# Minibinder substitutions against a Bacillaceae cell wall hydrolase

The target was a cell wall hydrolase from Bacillaceae, possibly a single domain of it.

Target sequence: STSPNEPIQKEHVNTSPSDAEIDLLARLVRAEAQTESLEGKIAVACVVLNRVESLQFPDTIQEVIYAPGQFQPVKDGQIDKPADEESIQAVKAALTDKRQLVTGALFFYNPTIATSRWLDSRATTLVIGQHVFKK

Starting binder: SAEERAIRRDYEDFLADSDADVARVRAEAGGRPLTISSGVDPLVLRASMREAYRRNFLRLLRRARAQ

Computed backbone of the complex, before any changes:
Amino acid sequence: STSPNEPIQKEHVNTSPSDAEIDLLARLVRAEAQTESLEGKIAVACVVLNRVESLQFPDTIQEVIYAPGQFQPVKDGQIDKPADEESIQAVKAALTDKRQLVTGALFFYNPTIATSRWLDSRATTLVIGQHVFKK
Amino acid sequence: SAEERAIRRDYEDFLADSDADVARVRAEAGGRPLTISSGVDPLVLRASMREAYRRNFLRLLRRARAQ
Repeated sequence: STSPNEPIQKEHVNTSPSDAEIDLLARLVRAEAQTESLEGKIAVACVVLNRVESLQFPDTIQEVIYAPGQFQPVKDGQIDKPADEESIQAVKAALTDKRQLVTGALFFYNPTIATSRWLDSRATTLVIGQHVFKK
Repeated sequence: SAEERAIRRDYEDFLADSDADVARVRAEAGGRPLTISSGVDPLVLRASMREAYRRNFLRLLRRARAQ
């Protein structure tokens, strides 16, 4: 059973990602967090994994990443460039010992460049580098 | 059933939260586009989330009814 304060969750989200899905997520992490620390990269990967588990988002890493309007690197083609080794390392850590780094966070943004304060009302999980991670 | 009612309440809560967010973003924007990061429009993101939730809600209801 779930705790009283948790949303209803997907039951089928515990499947380990394929090598192709790991590579795709690592390419997104590179594009979104190239200048961030390893911890900041791990947190970005965790947001995608949290979305896969959430009813508010599609069921797979690929669907989450490619859903309309989710990530600029999909729109501008940066997602197609190869991942670097640190981003691959970050994804692997996010899948294992660092999975809970930003528990429940579904969003991240850089408040110094954002023109919308939409996410300000949501609970902050962590601030790392330039990113604020939100539930 | 109690399960079906919980699923419906969760979905209704999501829709209310979604509607409140959209209204807040539209009031903030005043007719101009806004982003939460480079290239991410919160209205497009909320629309995508609403569609994903609708699909998931229907799937959960079907499972609950099949039991």

All structures and outcomes here came from computational prediction, and none was tested experimentally.

## The edge of the target's Ser116 loop

Step 1 was p.Arg24Lys + p.Glu28Tyr in helix 1, and this binder was predicted to bind far less avidly than the starting design, which stayed the running best. Binder Glu28 had hydrogen-bonded to target Ser116 and the Arg117 backbone, whereas tyrosine only grazed Arg117. Lys24 gained a hydrogen bond to target Ser121. A bulky ring may have fitted poorly against this loop, though neither substitution was tested alone.

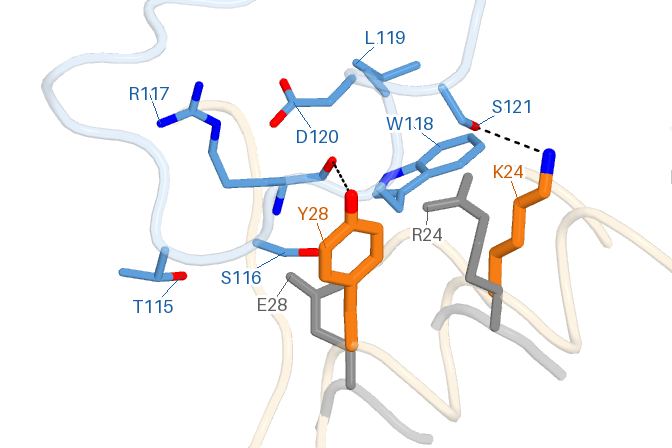
p.Arg24Lys + p.Glu28Tyr beside target Thr115 to Ser121, with old side chains gray, new ones orange and target residues blue. The close-ups each come from a single predicted structure, whose polar contacts are dashed; only those that persist from model to model count as bonds in the text.

## Contacts near target Pro68 and Arg117

In step 2, with p.Glu51Arg installed in helix 2, the model expected a superior binder, and it became the running best. Glu51 had made no steady contact, and arginine merely brushed target Pro68, which hardly explained the gain.

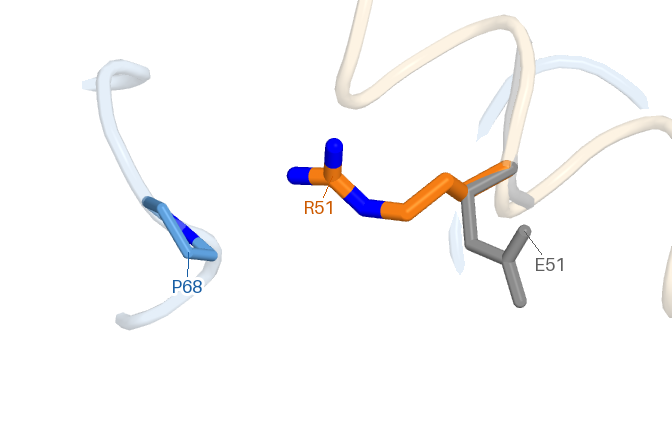
p.Glu51Arg near target Pro68.

In step 3, p.Arg51Val moved predicted binding neither up nor down, so Arg51 stayed. Valine had no stable contact, and binder Ser48 shifted its hydrogen bond from target Gln70 to the Pro68 backbone. Since valine served as well as arginine, the earlier gain probably came from removing glutamate, perhaps because the target carries acidic residues nearby, such as Glu63.

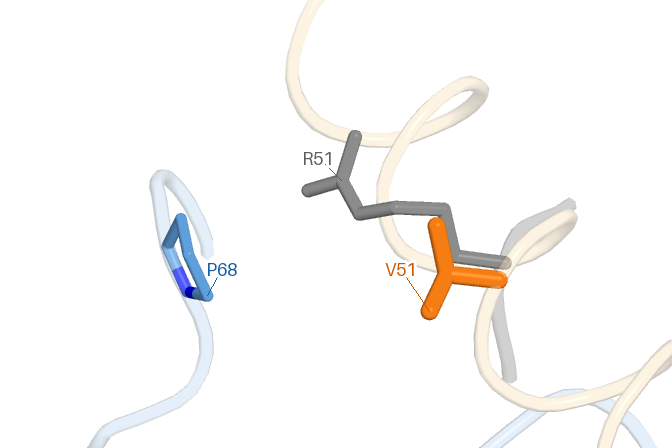
p.Arg51Val near target Pro68.

Step 4, p.Glu28Asp, diminished predicted affinity versus the running best and was dropped. The shorter acid lost the hydrogen bonds to target Ser116 and the Arg117 backbone, and binder Asp21 lost its bond to target Trp118. Aspartate may have held a charge near the loop without reaching the partners that would satisfy it.

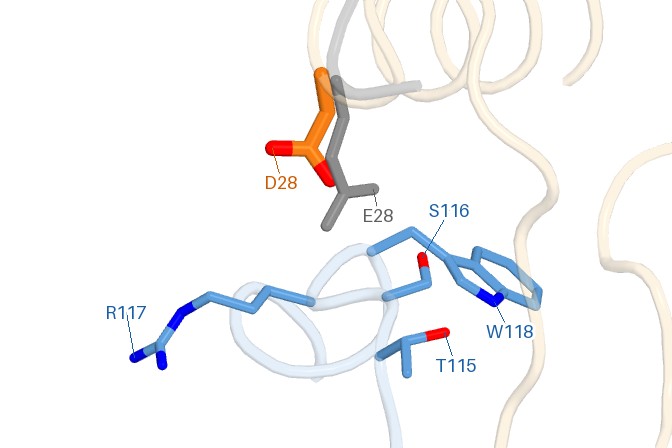
p.Glu28Asp beside target Thr115 to Trp118.

## Helix 2 over target Phe57 and Pro58

The binder from step 5, with p.Arg46Trp + p.Ala52Trp, was expected to bind less avidly than the running best and was discarded. Trp46 kept the contact with target Trp118 and lay against Arg122, removing a close pairing of positive charges. Binder Ala52 had rested on target Phe57, and Trp52 reached Pro58 too. The added contact brought no benefit, possibly because one or both rings crowded the interface.

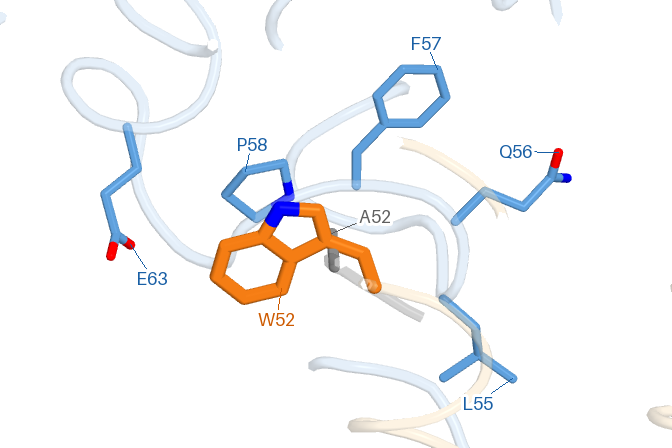
p.Ala52Trp with target Leu55 to Pro58 and Glu63.

With p.Arg9Val + p.Ala52Leu installed in step 6, the prediction was a far inferior binder, also discarded. Binder position 9 made no steady contact either way. Leu52 touched target Phe57 and Pro58, while binder Asp21, Ile36 and Arg46 all lost interactions with target Trp118. Enlarging residue 52 may have shifted the binder, although valine, a poor helix former, could also have unsettled helix 1.

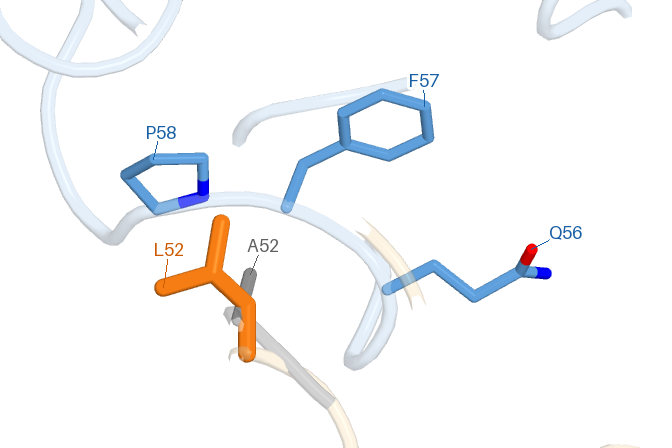
p.Ala52Leu with target Gln56, Phe57 and Pro58.

## Around target Ile8, Leu55 and Arg122

Per the model, p.Asp10Ser + p.Asp17Glu in step 7 moved binding upward, and both helix 1 substitutions were carried forward. Asp10 had touched target Pro7 and Ile8 and hydrogen-bonded to the Ile8 backbone, while serine kept only the packing on Ile8. Asp17 had lacked a steady partner, but the longer glutamate formed a salt bridge with target Arg122. That reach was a plausible source of the gain, though the pair was never separated.

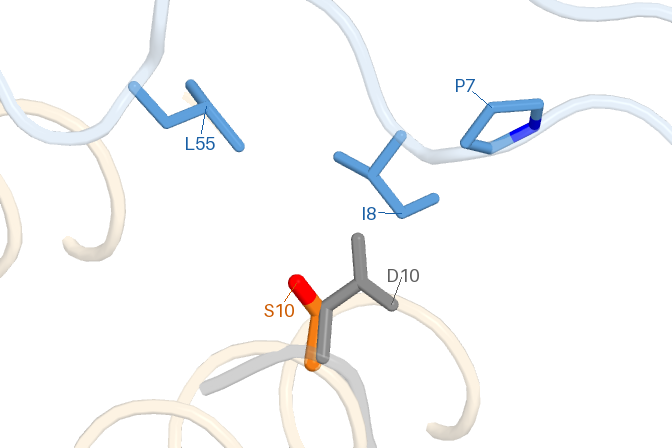
p.Asp10Ser with target Pro7, Ile8 and Leu55.

Step 8, p.Arg46Leu + p.Tyr53Arg in helix 2, improved predicted affinity and gave a new running best. Leu46 still lay on target Trp118, without the old arginine's positive charge next to target Arg122. Arg53 packed against target Leu55 and Gln56 as tyrosine had, presumably through its long aliphatic stem. Relief of charge repulsion may have helped, but step 5 had also removed that charge, so it guaranteed nothing, and either substitution could have contributed here.

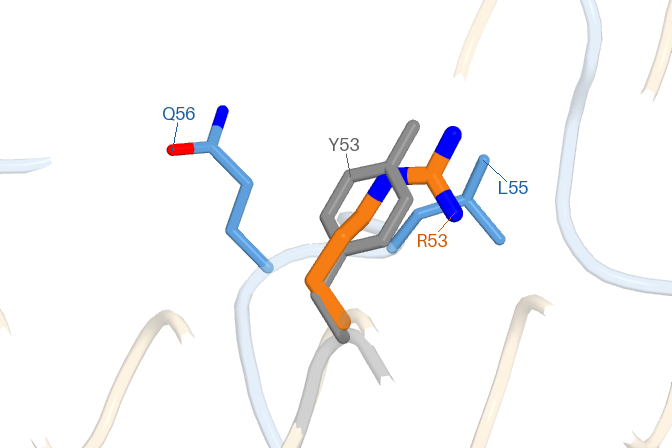
p.Tyr53Arg against target Leu55 and Gln56.

The binder with p.Ile7Phe + p.Ile36Leu, step 9, was predicted to bind about as avidly as the running best and was not kept. In helix 1, Phe7 turned a glancing contact with target Ile8 into firmer packing. In the binder's loop, Leu36 covered target Trp118 and Leu119 just as isoleucine had, suggesting that either aliphatic shape suited that patch.

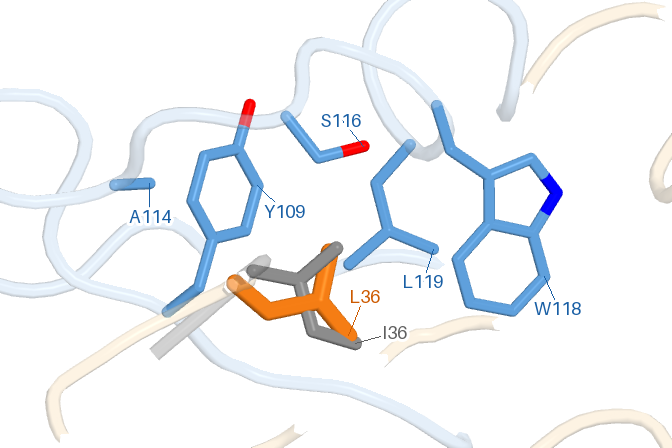
p.Ile36Leu among target Tyr109, Ala114, Ser116, Trp118 and Leu119.

## Helix 2 beside target Leu55 and Asp59

With p.Arg59Leu installed in step 10, the model expected an equivalent binder, and the running best stood. The salt bridge from binder Arg59 to target Asp59 disappeared, but binder Arg55, one helical turn away, took over the pairing and may have compensated.

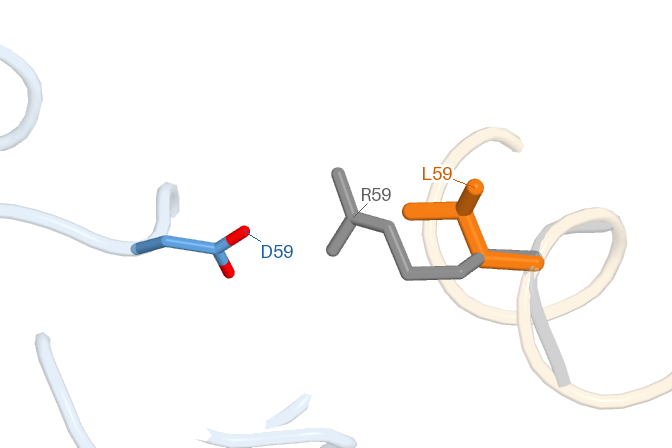
p.Arg59Leu near target Asp59.

In step 11, p.Leu60Ile left predicted binding essentially level and was not adopted. Isoleucine kept leucine's contact with target Leu55 and also reached target Ile8, so this hydrophobic spot seemed to accept either isomer.

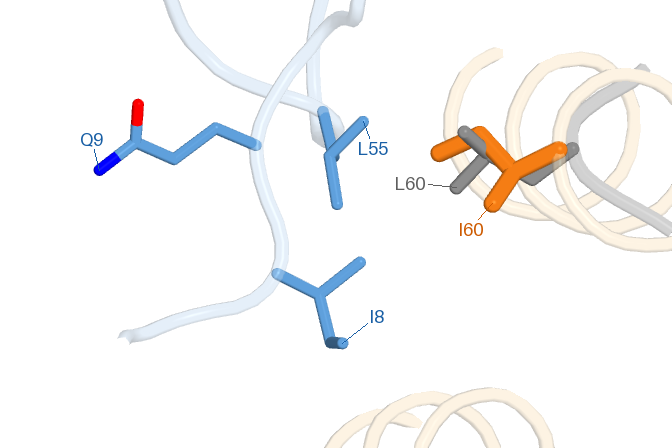
p.Leu60Ile with target Ile8, Gln9 and Leu55.

Step 12, p.Arg53Asn + p.Arg55Asn, lowered predicted affinity and was rejected. Asn53 still touched target Leu55 and gained a hydrogen bond to its backbone, but no longer packed on Gln56. Binder position 55 lost its faint contact with target Glu63. Shorter reach, less positive charge near an acidic surface, or asparagine's weak helix propensity could each have mattered.

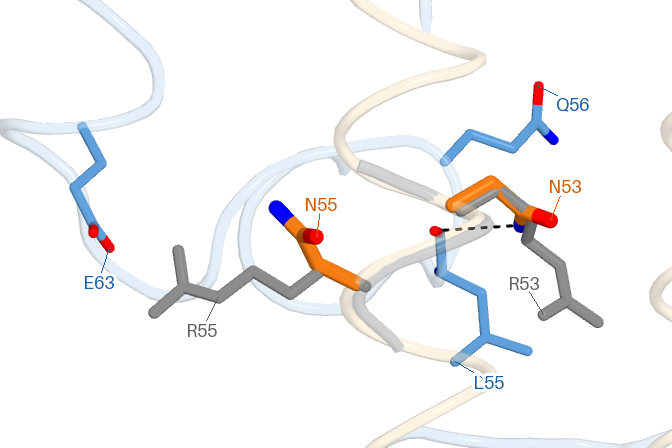
p.Arg53Asn + p.Arg55Asn with target Leu55, Gln56 and Glu63.

## Around target Trp118 and Gln56

With p.Asp21Ser + p.Arg59Gln in step 13, the binder was expected to bind about as avidly as the running best, which was retained. Ser21 preserved the hydrogen bond and packing with target Trp118 but gave up the salt bridge to Arg122. Binder Gln59 only skimmed target Asp59. Neither salt bridge appeared essential, as is common for ion pairs exposed to water.

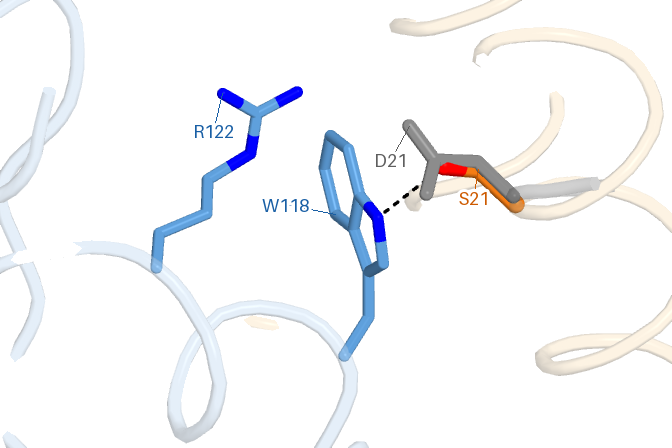
p.Asp21Ser with target Trp118 and Arg122.

Installing p.Val25Ala + p.Leu34Ser in step 14 gave a binder predicted to be equivalent, and it was set aside. The smaller side chains largely withdrew, Ala25 from target Trp118 and Ser34 from target Thr115 and Ser116. Binder Asp21 lost its hydrogen bond to Trp118, but binder Glu28 gained one to that residue's backbone and binder Arg24 gained one to target Ser121, perhaps offsetting the losses.

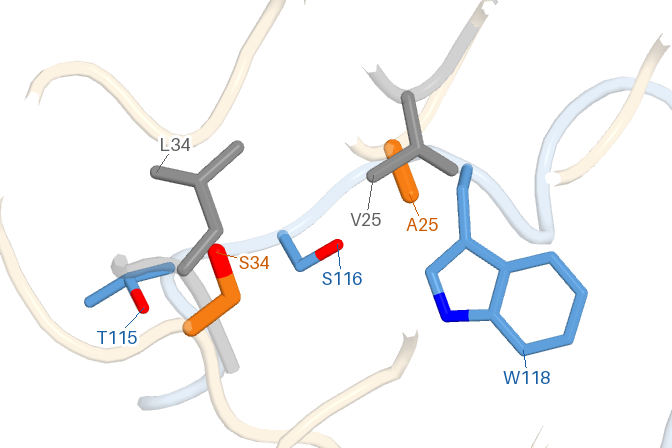
p.Val25Ala + p.Leu34Ser with target Thr115, Ser116 and Trp118.

In step 15, modelled binding after p.Glu28Ser moved neither up nor down, and Glu28 stayed. Serine lost the hydrogen bonds to target Ser116 and Arg117, while binder Val40 gained packing on target Gly69 and Gln70. Those bonds were therefore dispensable, and their loss alone could not explain steps 1 and 4. A small neutral residue was perhaps easier to accommodate than a bulky ring or an unpaired charge.

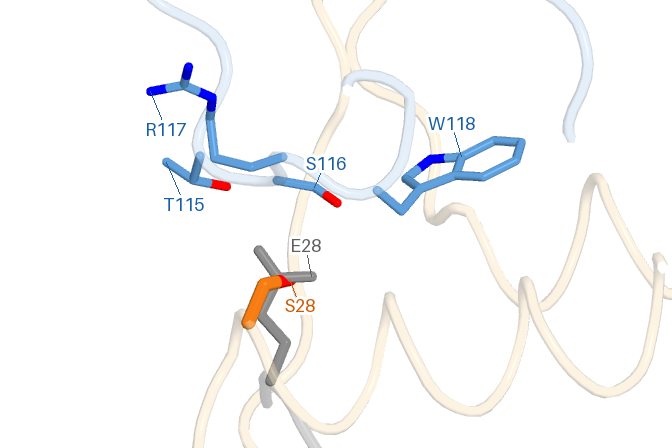
p.Glu28Ser beside target Thr115 to Trp118.

Step 16, p.Phe14Tyr in helix 1, retained the predicted affinity of the running best and was not taken forward. Both rings packed on target Gln56, and the hydroxyl found no new partner.

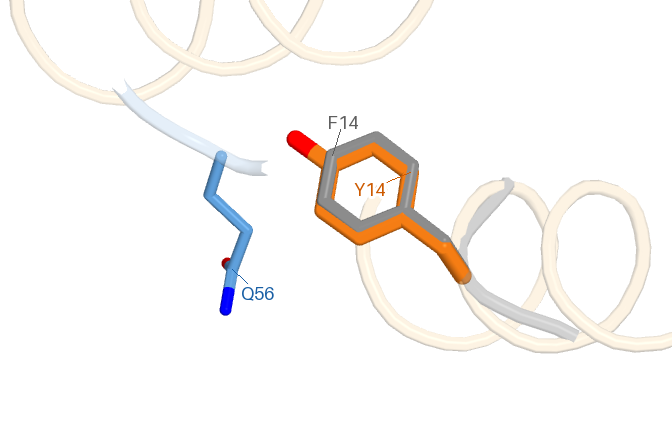
p.Phe14Tyr against target Gln56.

## The interface as a whole

The best design overall came from step 8 and carried p.Asp10Ser + p.Asp17Glu + p.Arg46Leu + p.Glu51Arg + p.Tyr53Arg. It was predicted to bind far better than the start, with a confidently modelled interface. The salt bridge from binder Glu17 was not a steady feature of that model, which left the explanation for step 7 uncertain.

Final binder: SAEERAIRRSYEDFLAESDADVARVRAEAGGRPLTISSGVDPLVLLASMRRARRRNFLRLLRRARAQ

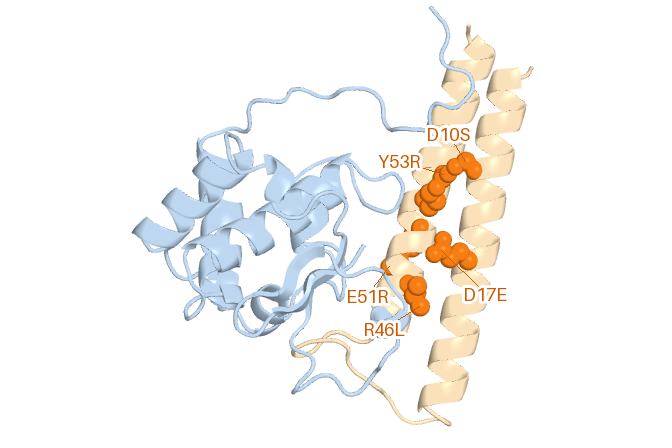
The final complex, with the target pale blue, the binder pale orange and side chains differing from the start as orange spheres.

The predictions favored mostly nonpolar cover for two target patches. Trp118 and its neighbors Leu119 and Phe107 were met by binder Val25, Ile36, Pro42, Leu45 and Leu46, with a small polar residue at 21. Target Leu55 to Phe57 took an aromatic at binder 14, Met49, a small Ala52, a long side chain at 53 and an aliphatic at 60. Backbone hydrogen bonds from binder Thr35 to target Thr115 and Ser116, and from binder Asn56's side chain to the target Leu55 backbone, also persisted, though neither position was varied.

The model preferred glutamate or serine over aspartate at binder 28, and arginine or valine over glutamate at 51. Paired substitutions argued more tentatively for Ser10 with Glu17, and against arginine at 46, tyrosine at 28, bulk at 52 and asparagines at 53 and 55. Extra packing at the rim brought no predicted gain, and the salt bridges from binder 21 and 59 appeared optional.